Researcher: The target is the bacterial divalent-cation tolerance protein CutA: MTNGGPALVVLVTVPSDAQAVELGQRLVDERLAACVNVVPGITSIFMWEGRREEAAETLLLIKTRREGYPALQQRILELHPYSVPEILALAVVEGSPAYLQWVRDSVPVEGR

The starting antibody Fv, numbered sequentially along its heavy (HC) and light (LC) chains, is: VH: QVQLQESGPGLVKPSETLSLTCTVSGFDITNYGLHWVRQAPGKGLEWLGVIVTKGSPYYNTPFTSRLTISVDTSKNQFSLKLSSVTAADTAVYYCAREMPHNRFHWGQGTLVTVSS VL: EIVLTQSPDFQSVTPKEKVTITCRASQSIDKSLHWYQQKPDQSPKLLIKHASTLESGIPSRFSGSGSGTDFTLTINSLEAEDAATYYCQQLYTRPITFGQGTKLEIK

Computed backbone of the complex, before any changes:
């Protein structure tokens, strides 16, 4: 039993560490996320107009519950400096029961 | 090859609505950031706003009451309407497309003159 | 709203000289500051991204530095084709804002 449903880890990149911390603080304060890890110093490697490009960015690992994801995504879109931000949700298939329960308790949704 | 081209009337009378279209070729505009920026003669660049097809538009504060940005994905076009124009709205208008990782393609710009 | 203030507004320069343009932000924007070049009747062209990273295809005589509120664009040996107006832009938060521009002309 997955202890009451899926948690998500949502991956988001932002251009700077300060913006990542500010976004993470707002998401937790607004109870859209249980926890946000800020991972500085990532390198994003991608193709742009036929050339390999690299950008220094900061990664957020956002722990939330699936039922709260639509509100979370909408809020990130409002706060993010990019109009086309990287937002990817990964399902948590296993986790410690106490931690998974804490994620659910930290992100209130109607009747859930 | 991605190209953005602004089109519309070059002359608009005061108090009327300025209407421009950005036609994009070489890629599908669906779900990308679609921006309008303008530059009055001899002045700097002024950001007007952005829309993503399925998102709410965001307009720069001075324009919230007069500006509408809209998207027509079937024609691969997006548009600007600025109501109640005055001579202060005379400018070169640029469209731009925002891609992930803060990448932008700019249009060539089109001059719109507001005059009687 | 984050105000970007460039200095100088205008500079008349001699080829092969070093040119420095500054941009000050009204609050910290970390390294979310970008530099554009605009020649007459052309759209803006990205030169420097994230304060210091040179865009592909831009000559190495261009460089950028700074973080927080104070940023600098440097042209180490000015070429005639560098006569243009230069803008800083922040993408730290919306609304997107630009500096007022710095026009460089050749003496």
């Amino acid at each position: 039993m997955t202890n009451g449903g899926p948690a998500l880890v949502v991956l988001v990149t932002v251009p700077s560490d300060a913006q990542a911390v500010e976004l993470g603080q707002r998401l937790v304060d607004e109870r859209l996320a249980a926890c946000v890890n800020v991972v500085p110093g990532i390198t994003s490697i991608f193709m742009w107009e036929g050339r390999r490009e690299e950008a220094a960015e900061t990664l957020l690992l956002i722990k939330t519950r699936r039922e709260g994801y639509p509100a979370l995504q909408q809020r990130i879109l409002e706060l993010h400096p990019y109009s086309v931000p990287e937002i990817l949700a990964l399902a948590v298939v296993e986790g410690s029961p106490a931690y998974l329960q804490w994620v659910r308790d930290s992100v209130p949704v109607e009747g859930r | 090859q991605v190209q953005l081209q602004e089109s519309g009337p070059g002359l608009v009378k005061p108090s009327e609505t300025l209407s421009l279209t950005c036609t994009v070729s070489g890629f599908d505009i669906t779900n990308y950031g679609l921006h309008w920026v303008r530059q009055a003669p001899g002045k700097g660049l002024e950001w007007l706003g952005v829309i993503v097809t399925k998102g709410s538009p965001y307009y720069n504060t001075p324009f919230t009451s007069r500006l509408t940005i809209s998207v027509d994905t079937s024609k691969n076009q997006f548009s600007l309407k600025l109501s109640s124009v005055t001579a202060a709205d005379t400018a070169v208008y640029y469209c731009a497309r925002e891609m992930p990782h803060n990448r932008f393609h700019w249009g060539q710009g089109t001059l719109v003159t507001v005059s009687s | 709203e984050i105000v970007l203030t460039q200095s100088p507004d205008f500079q008349s320069v001699t080829p092969k000289e070093k040119v420095t343009i500054t941009c000050r932000a009204s609050q910290s924007i970390d390294k979310s500051l970008h530099w554009y070049q605009q020649k007459p009747d052309q759209s803006p062209k990205l030169l420097i991204k994230h304060a210091s990273t040179l865009e592909s295809g831009i000559p190495s005589r261009f460089s950028g530095s700074g973080s927080g509120t104070d940023f600098t664009l440097t042209i180490n040996s000015l070429e005639a084709e560098d006569a243009a107006t230069y803008y800083c832009q922040q993408l730290y938060t919306r609304p997107i804002t630009f500096g007022q521009g710095t026009k460089l002309e050749i003496k």

Modeller: All the structures and effects here are computed predictions, with no experimental test behind them.

Researcher: What does HC N102→Q do in CDR-H3?

Modeller: It is predicted to improve binding, and becomes the baseline. Asparagine rests against target Y82; glutamine keeps that contact and adds a hydrogen bond to the backbone of target P81. Its extra methylene probably brings the amide within reach.

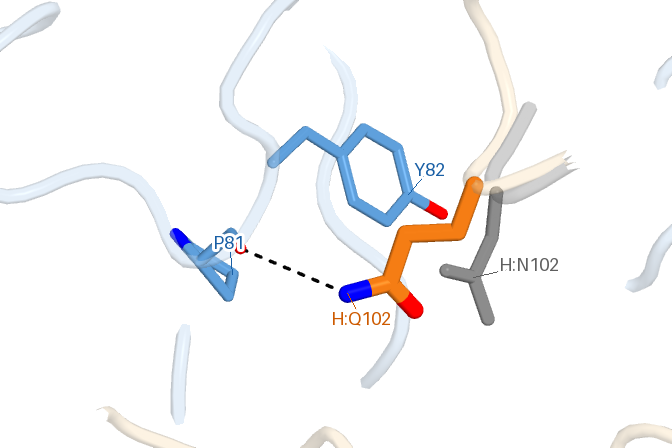
HC N102→Q beside target P81 and Y82, with the old side chain gray, the new one orange and target residues blue. The close-ups each come from a single predicted structure, whose polar contacts are dashed; the text follows the consensus of the predictions, so the two can differ.

Researcher: And LC D30→Q/R94→T, in CDR-L1 and CDR-L3?

Modeller: That mutant scores far below the baseline. LC D30 hydrogen-bonds to target S16, and LC R94 to target S83. Losing these bonds may matter, but the mutant cannot be placed reliably, so its contacts are unknown.

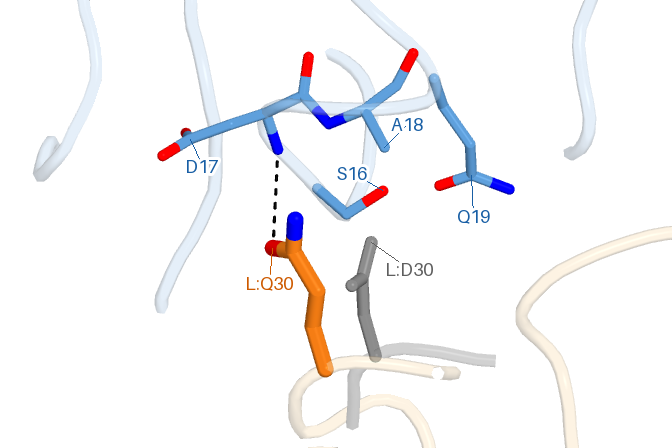
LC D30→Q near target S16 and Q19.

Researcher: What about HC V52→S/R103→F with LC S56→W?

Modeller: Together they are predicted to impair binding severely, leaving no dependable pose. In the baseline, HC V52 sits against target S83, LC S56 hydrogen-bonds to target R51, and HC R103 lies on target F46 and W48 while forming a salt bridge with E53. Any of the three could contribute.

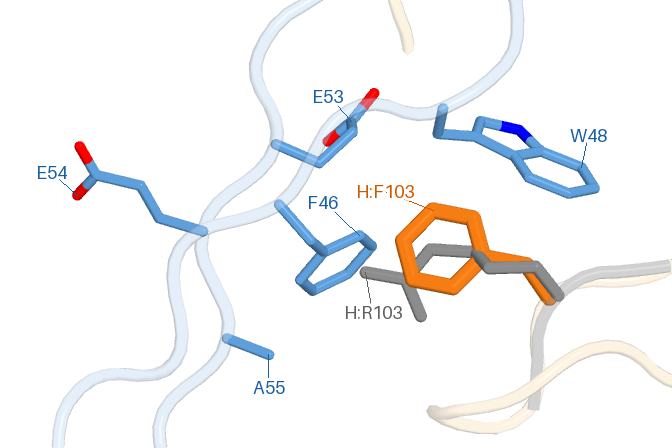
HC R103→F with target F46, W48 and E53.

Researcher: How does HC F104→D with LC S56→T/Y92→P fare?

Modeller: It scores far below the baseline, and its placement is uncertain. HC F104 only grazes target W48, while LC S56 bonds to target R51 and LC Y92 meets target Q19 through packing and a backbone hydrogen bond. Proline might distort that backbone, though its effect isn't isolated.

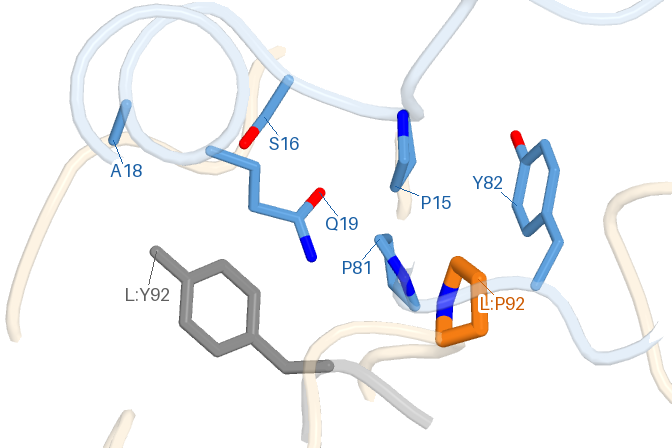
LC Y92→P near target A18, Q19 and P81.

Researcher: What happens with HC N31→V alone, in CDR-H1?

Modeller: The mutation is predicted to diminish binding. Both the polar amide and the branched hydrocarbon merely brush target V84, so the contacts don't explain the loss.

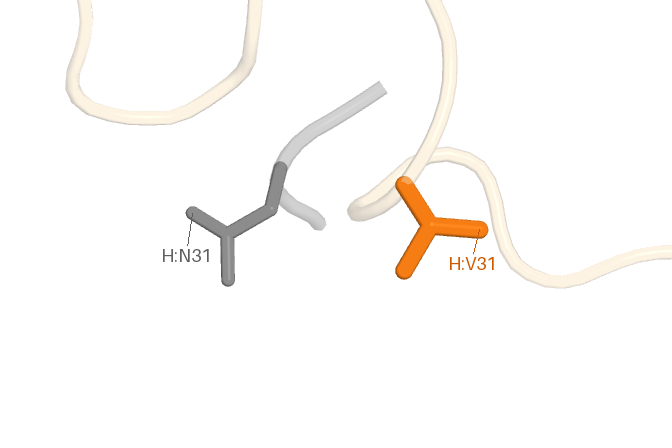
HC N31→V, with no target residue close enough to be drawn.

Researcher: And HC G33→E, in the same loop?

Modeller: It is predicted to impair binding greatly, and yields no trustworthy pose. Glycine lightly touches target S83 and V84. A long, charged side chain may simply not fit there.

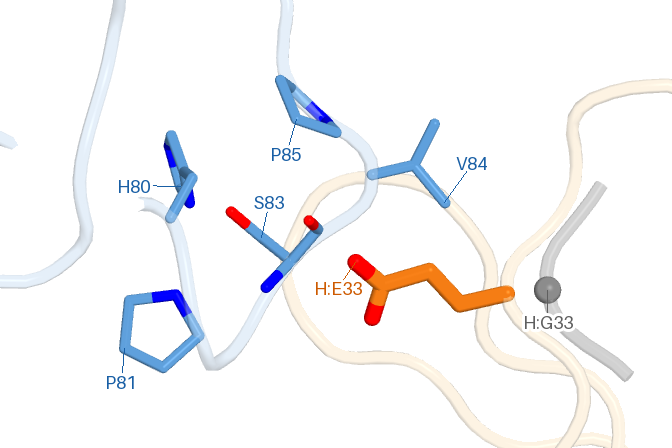
HC G33→E beside target S83, V84 and P85.

Researcher: What of HC S56→I/M99→S, in CDR-H2 and CDR-H3?

Modeller: This pair scores above the baseline, and both mutations carry forward. Neither residue at HC 56 makes a lasting target contact at this stage. HC S99 sits against target W48 as methionine did, and HC Y32 loses its packing against target V84. These contacts offer no clear reason for the gain.

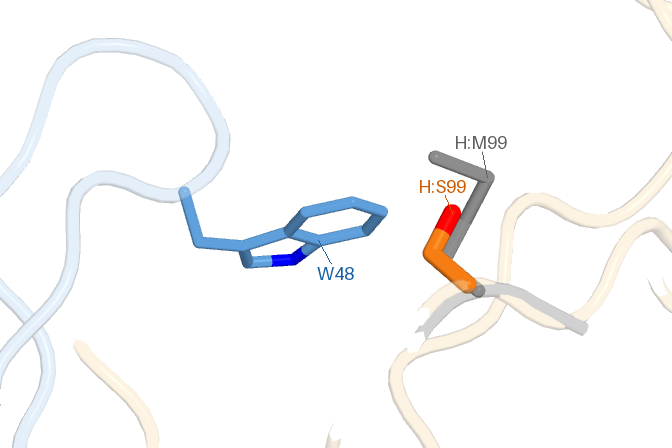
HC M99→S next to target W48.

Researcher: How about HC Y32→W/S99→D with LC K49→L?

Modeller: The combination is predicted to diminish binding sharply, with no reliable placement. In the baseline, HC Y32 skims target V84, HC S99 contacts target W48, and framework residue LC K49 forms a salt bridge with target E53. Removing a positive charge and adding a negative one plausibly suits this acidic patch poorly, although the larger ring could also interfere.

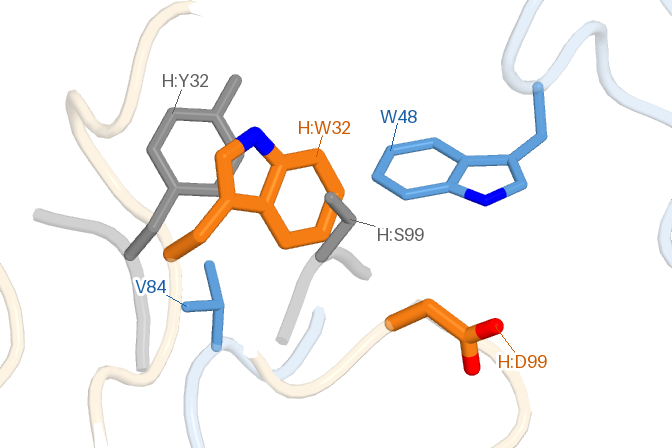
HC Y32→W/S99→D with target W48 and V84.

Researcher: And HC G33→A/S99→A with LC L91→G?

Modeller: That scores far below the baseline. The contacts hardly change: HC 33 still brushes target S83 and V84, HC 99 rests on target W48, and LC 91, in CDR-L3, grazes target P81. They leave the drop unexplained.

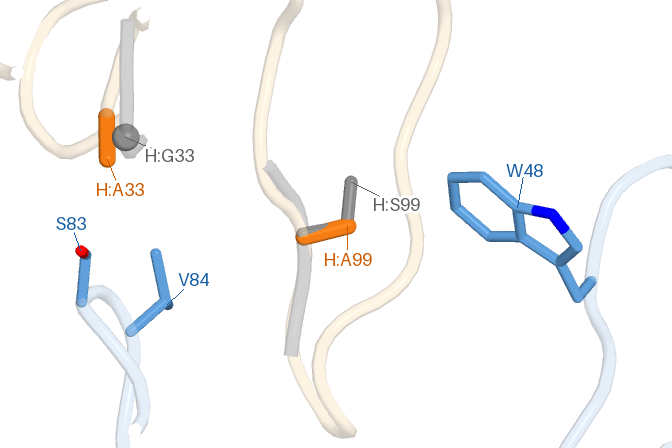
HC G33→A/S99→A with target W48, S83 and V84.

Researcher: What does HC E98→M with LC D30→G do?

Modeller: It is predicted to impair binding heavily, and the pose becomes uncertain. HC E98, in CDR-H3, packs against target S83 and hydrogen-bonds to both its side chain and backbone, which methionine could hardly reproduce. Glycine also removes the LC side chain that meets target S16, so the blame can't be divided.

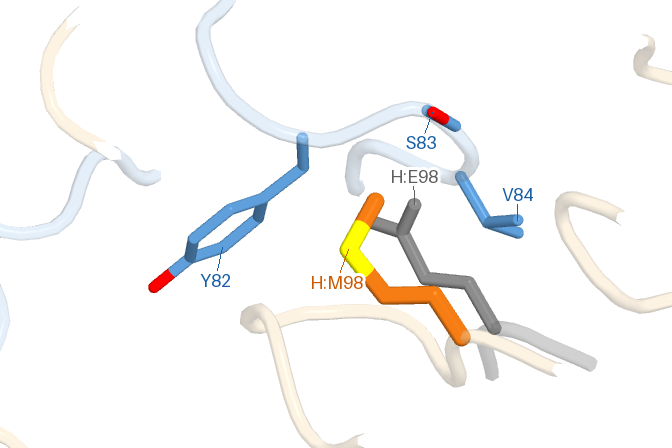
HC E98→M laid onto the baseline pose, near target Y82, S83 and V84.

Researcher: What about HC Q102→M/F104→W, both in CDR-H3?

Modeller: The mutant scores far below the baseline. Methionine keeps the packing against target Y82 but loses the hydrogen bond to the P81 backbone. Tryptophan, like phenylalanine, only skims target W48. This fits the idea that the glutamine's bond matters, though extra bulk at HC 104 may also cost something.

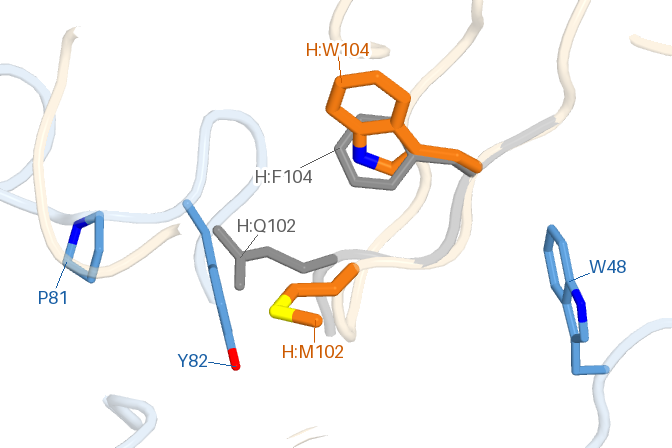
HC Q102→M/F104→W with target W48, P81 and Y82.

Researcher: And HC R103→Q/F104→N with LC L91→M?

Modeller: These are predicted to diminish binding greatly, and no dependable complex emerges. Neutral glutamine cannot replace arginine's salt bridge to target E53, and may cover target F46 and W48 less well. HC F104 and LC L91 make only glancing contact with target W48 and P81, respectively, but might support the antibody's own loops.

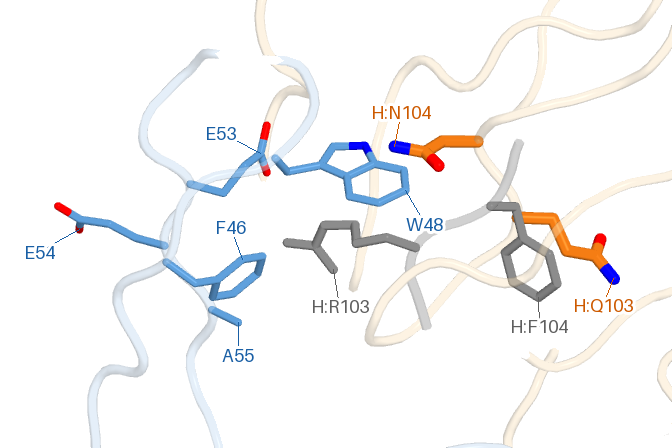
HC R103→Q/F104→N laid onto the baseline pose, near target F46, W48 and E53.

Researcher: How does HC K54→G/Y58→H/H101→Y compare?

Modeller: It is predicted to boost binding, and all three mutations join the baseline. HC H101 lay against target F46 and hydrogen-bonded to E57. Tyrosine packs across target S44, F46 and E57 and bonds to E86, probably helped by its longer reach and hydroxyl.

In CDR-H2, HC 54 and 58 go from no stable contact to brushing target L77 and E78, respectively. The unchanged HC T53 gains hydrogen bonds to the target S83 backbone and packing against V84. Glycine may let the loop settle closer, but no single mutation can be credited.

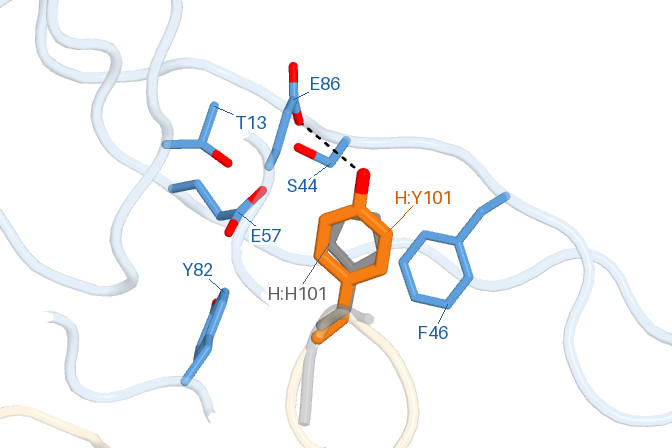
HC H101→Y among target S44, F46, E57 and E86.

Researcher: What follows from HC Y32→V/I56→R?

Modeller: The pair scores below the baseline. HC I56 by now rests against target L77 and E78, and arginine trades that packing for a salt bridge with E78. HC 32 still just touches target V84, but HC T53 loses its bonds to target S83 and its packing against V84. The new charge pair apparently doesn't make up for the poorer fit.

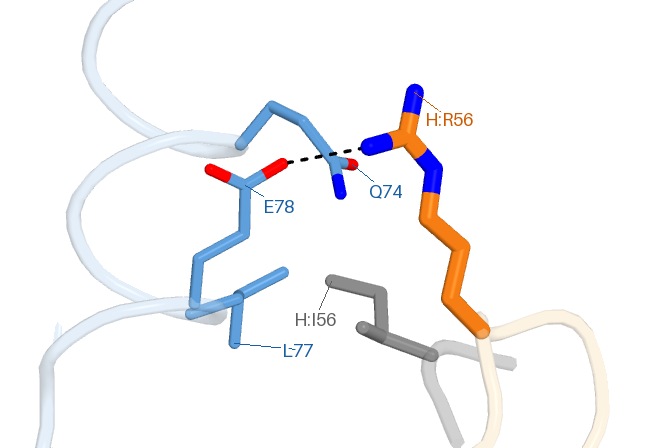
HC I56→R beside target Q74, L77 and E78.

Researcher: And HC R103→F by itself?

Modeller: It is predicted to impair binding. Phenylalanine lies against target F46, W48 and E53, but the salt bridge is gone. HC Y101 gains contact with target Y82, while HC H105 loses its packing against target W48. Arginine probably suits this spot because it serves both the rings and the acid.

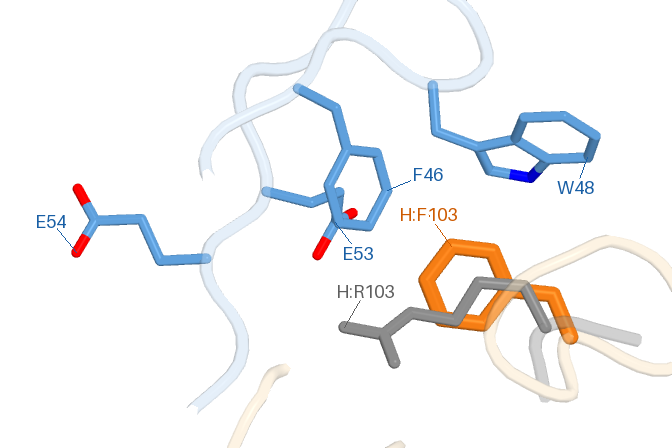
HC R103→F among target F46, W48, E53 and E54.

Researcher: Which design is best overall?

Modeller: The one carrying HC K54→G/S56→I/Y58→H/M99→S/H101→Y/N102→Q, with LC unchanged. It scores far above the start, and its interface is predicted with confidence: VH: QVQLQESGPGLVKPSETLSLTCTVSGFDITNYGLHWVRQAPGKGLEWLGVIVTGGIPHYNTPFTSRLTISVDTSKNQFSLKLSSVTAADTAVYYCARESPYQRFHWGQGTLVTVSS VL: EIVLTQSPDFQSVTPKEKVTITCRASQSIDKSLHWYQQKPDQSPKLLIKHASTLESGIPSRFSGSGSGTDFTLTINSLEAEDAATYYCQQLYTRPITFGQGTKLEIK

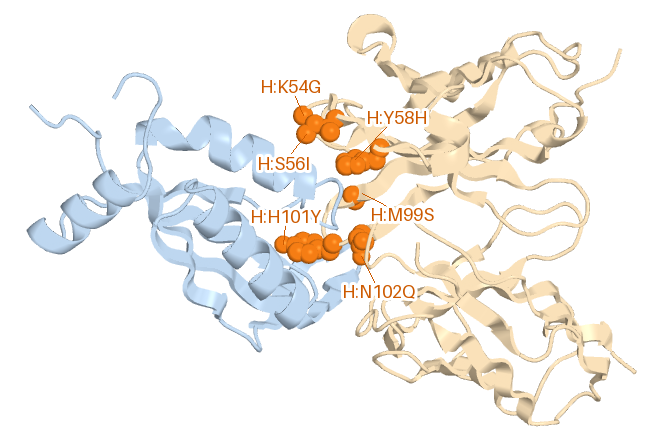
The final complex, with the target pale blue, the binder pale orange and side chains that differ from the start as orange spheres.

Researcher: What does this target want from a binder?

Modeller: The predictions favor a CDR-H3 that combines packing with polar bonds: glutamate at HC 98 for target S83, glutamine at HC 102 for target P81 and Y82, and arginine at HC 103 for target F46, W48 and E53. HC P100 covers target V84, and HC H105 meets target W48 and E49. Serine at HC 99 and tyrosine at HC 101 are favored too, though only as parts of combinations.

In CDR-H2, they favor a close fit, with HC V52 and T53 at target S83 and hydrophobic HC I56 against target L77 and E78. Around these, LC D30, K49, S56, Y92 and R94 meet target S16, E53, R51, Q19 and H80 with S83, respectively.

The predictions argue against valine at HC 31, replacing glycine at HC 33, and giving up the charge at HC 103. Less directly, they also disfavor swapping the hydrogen-bonding side chains at HC 98 and 102 for hydrophobic ones.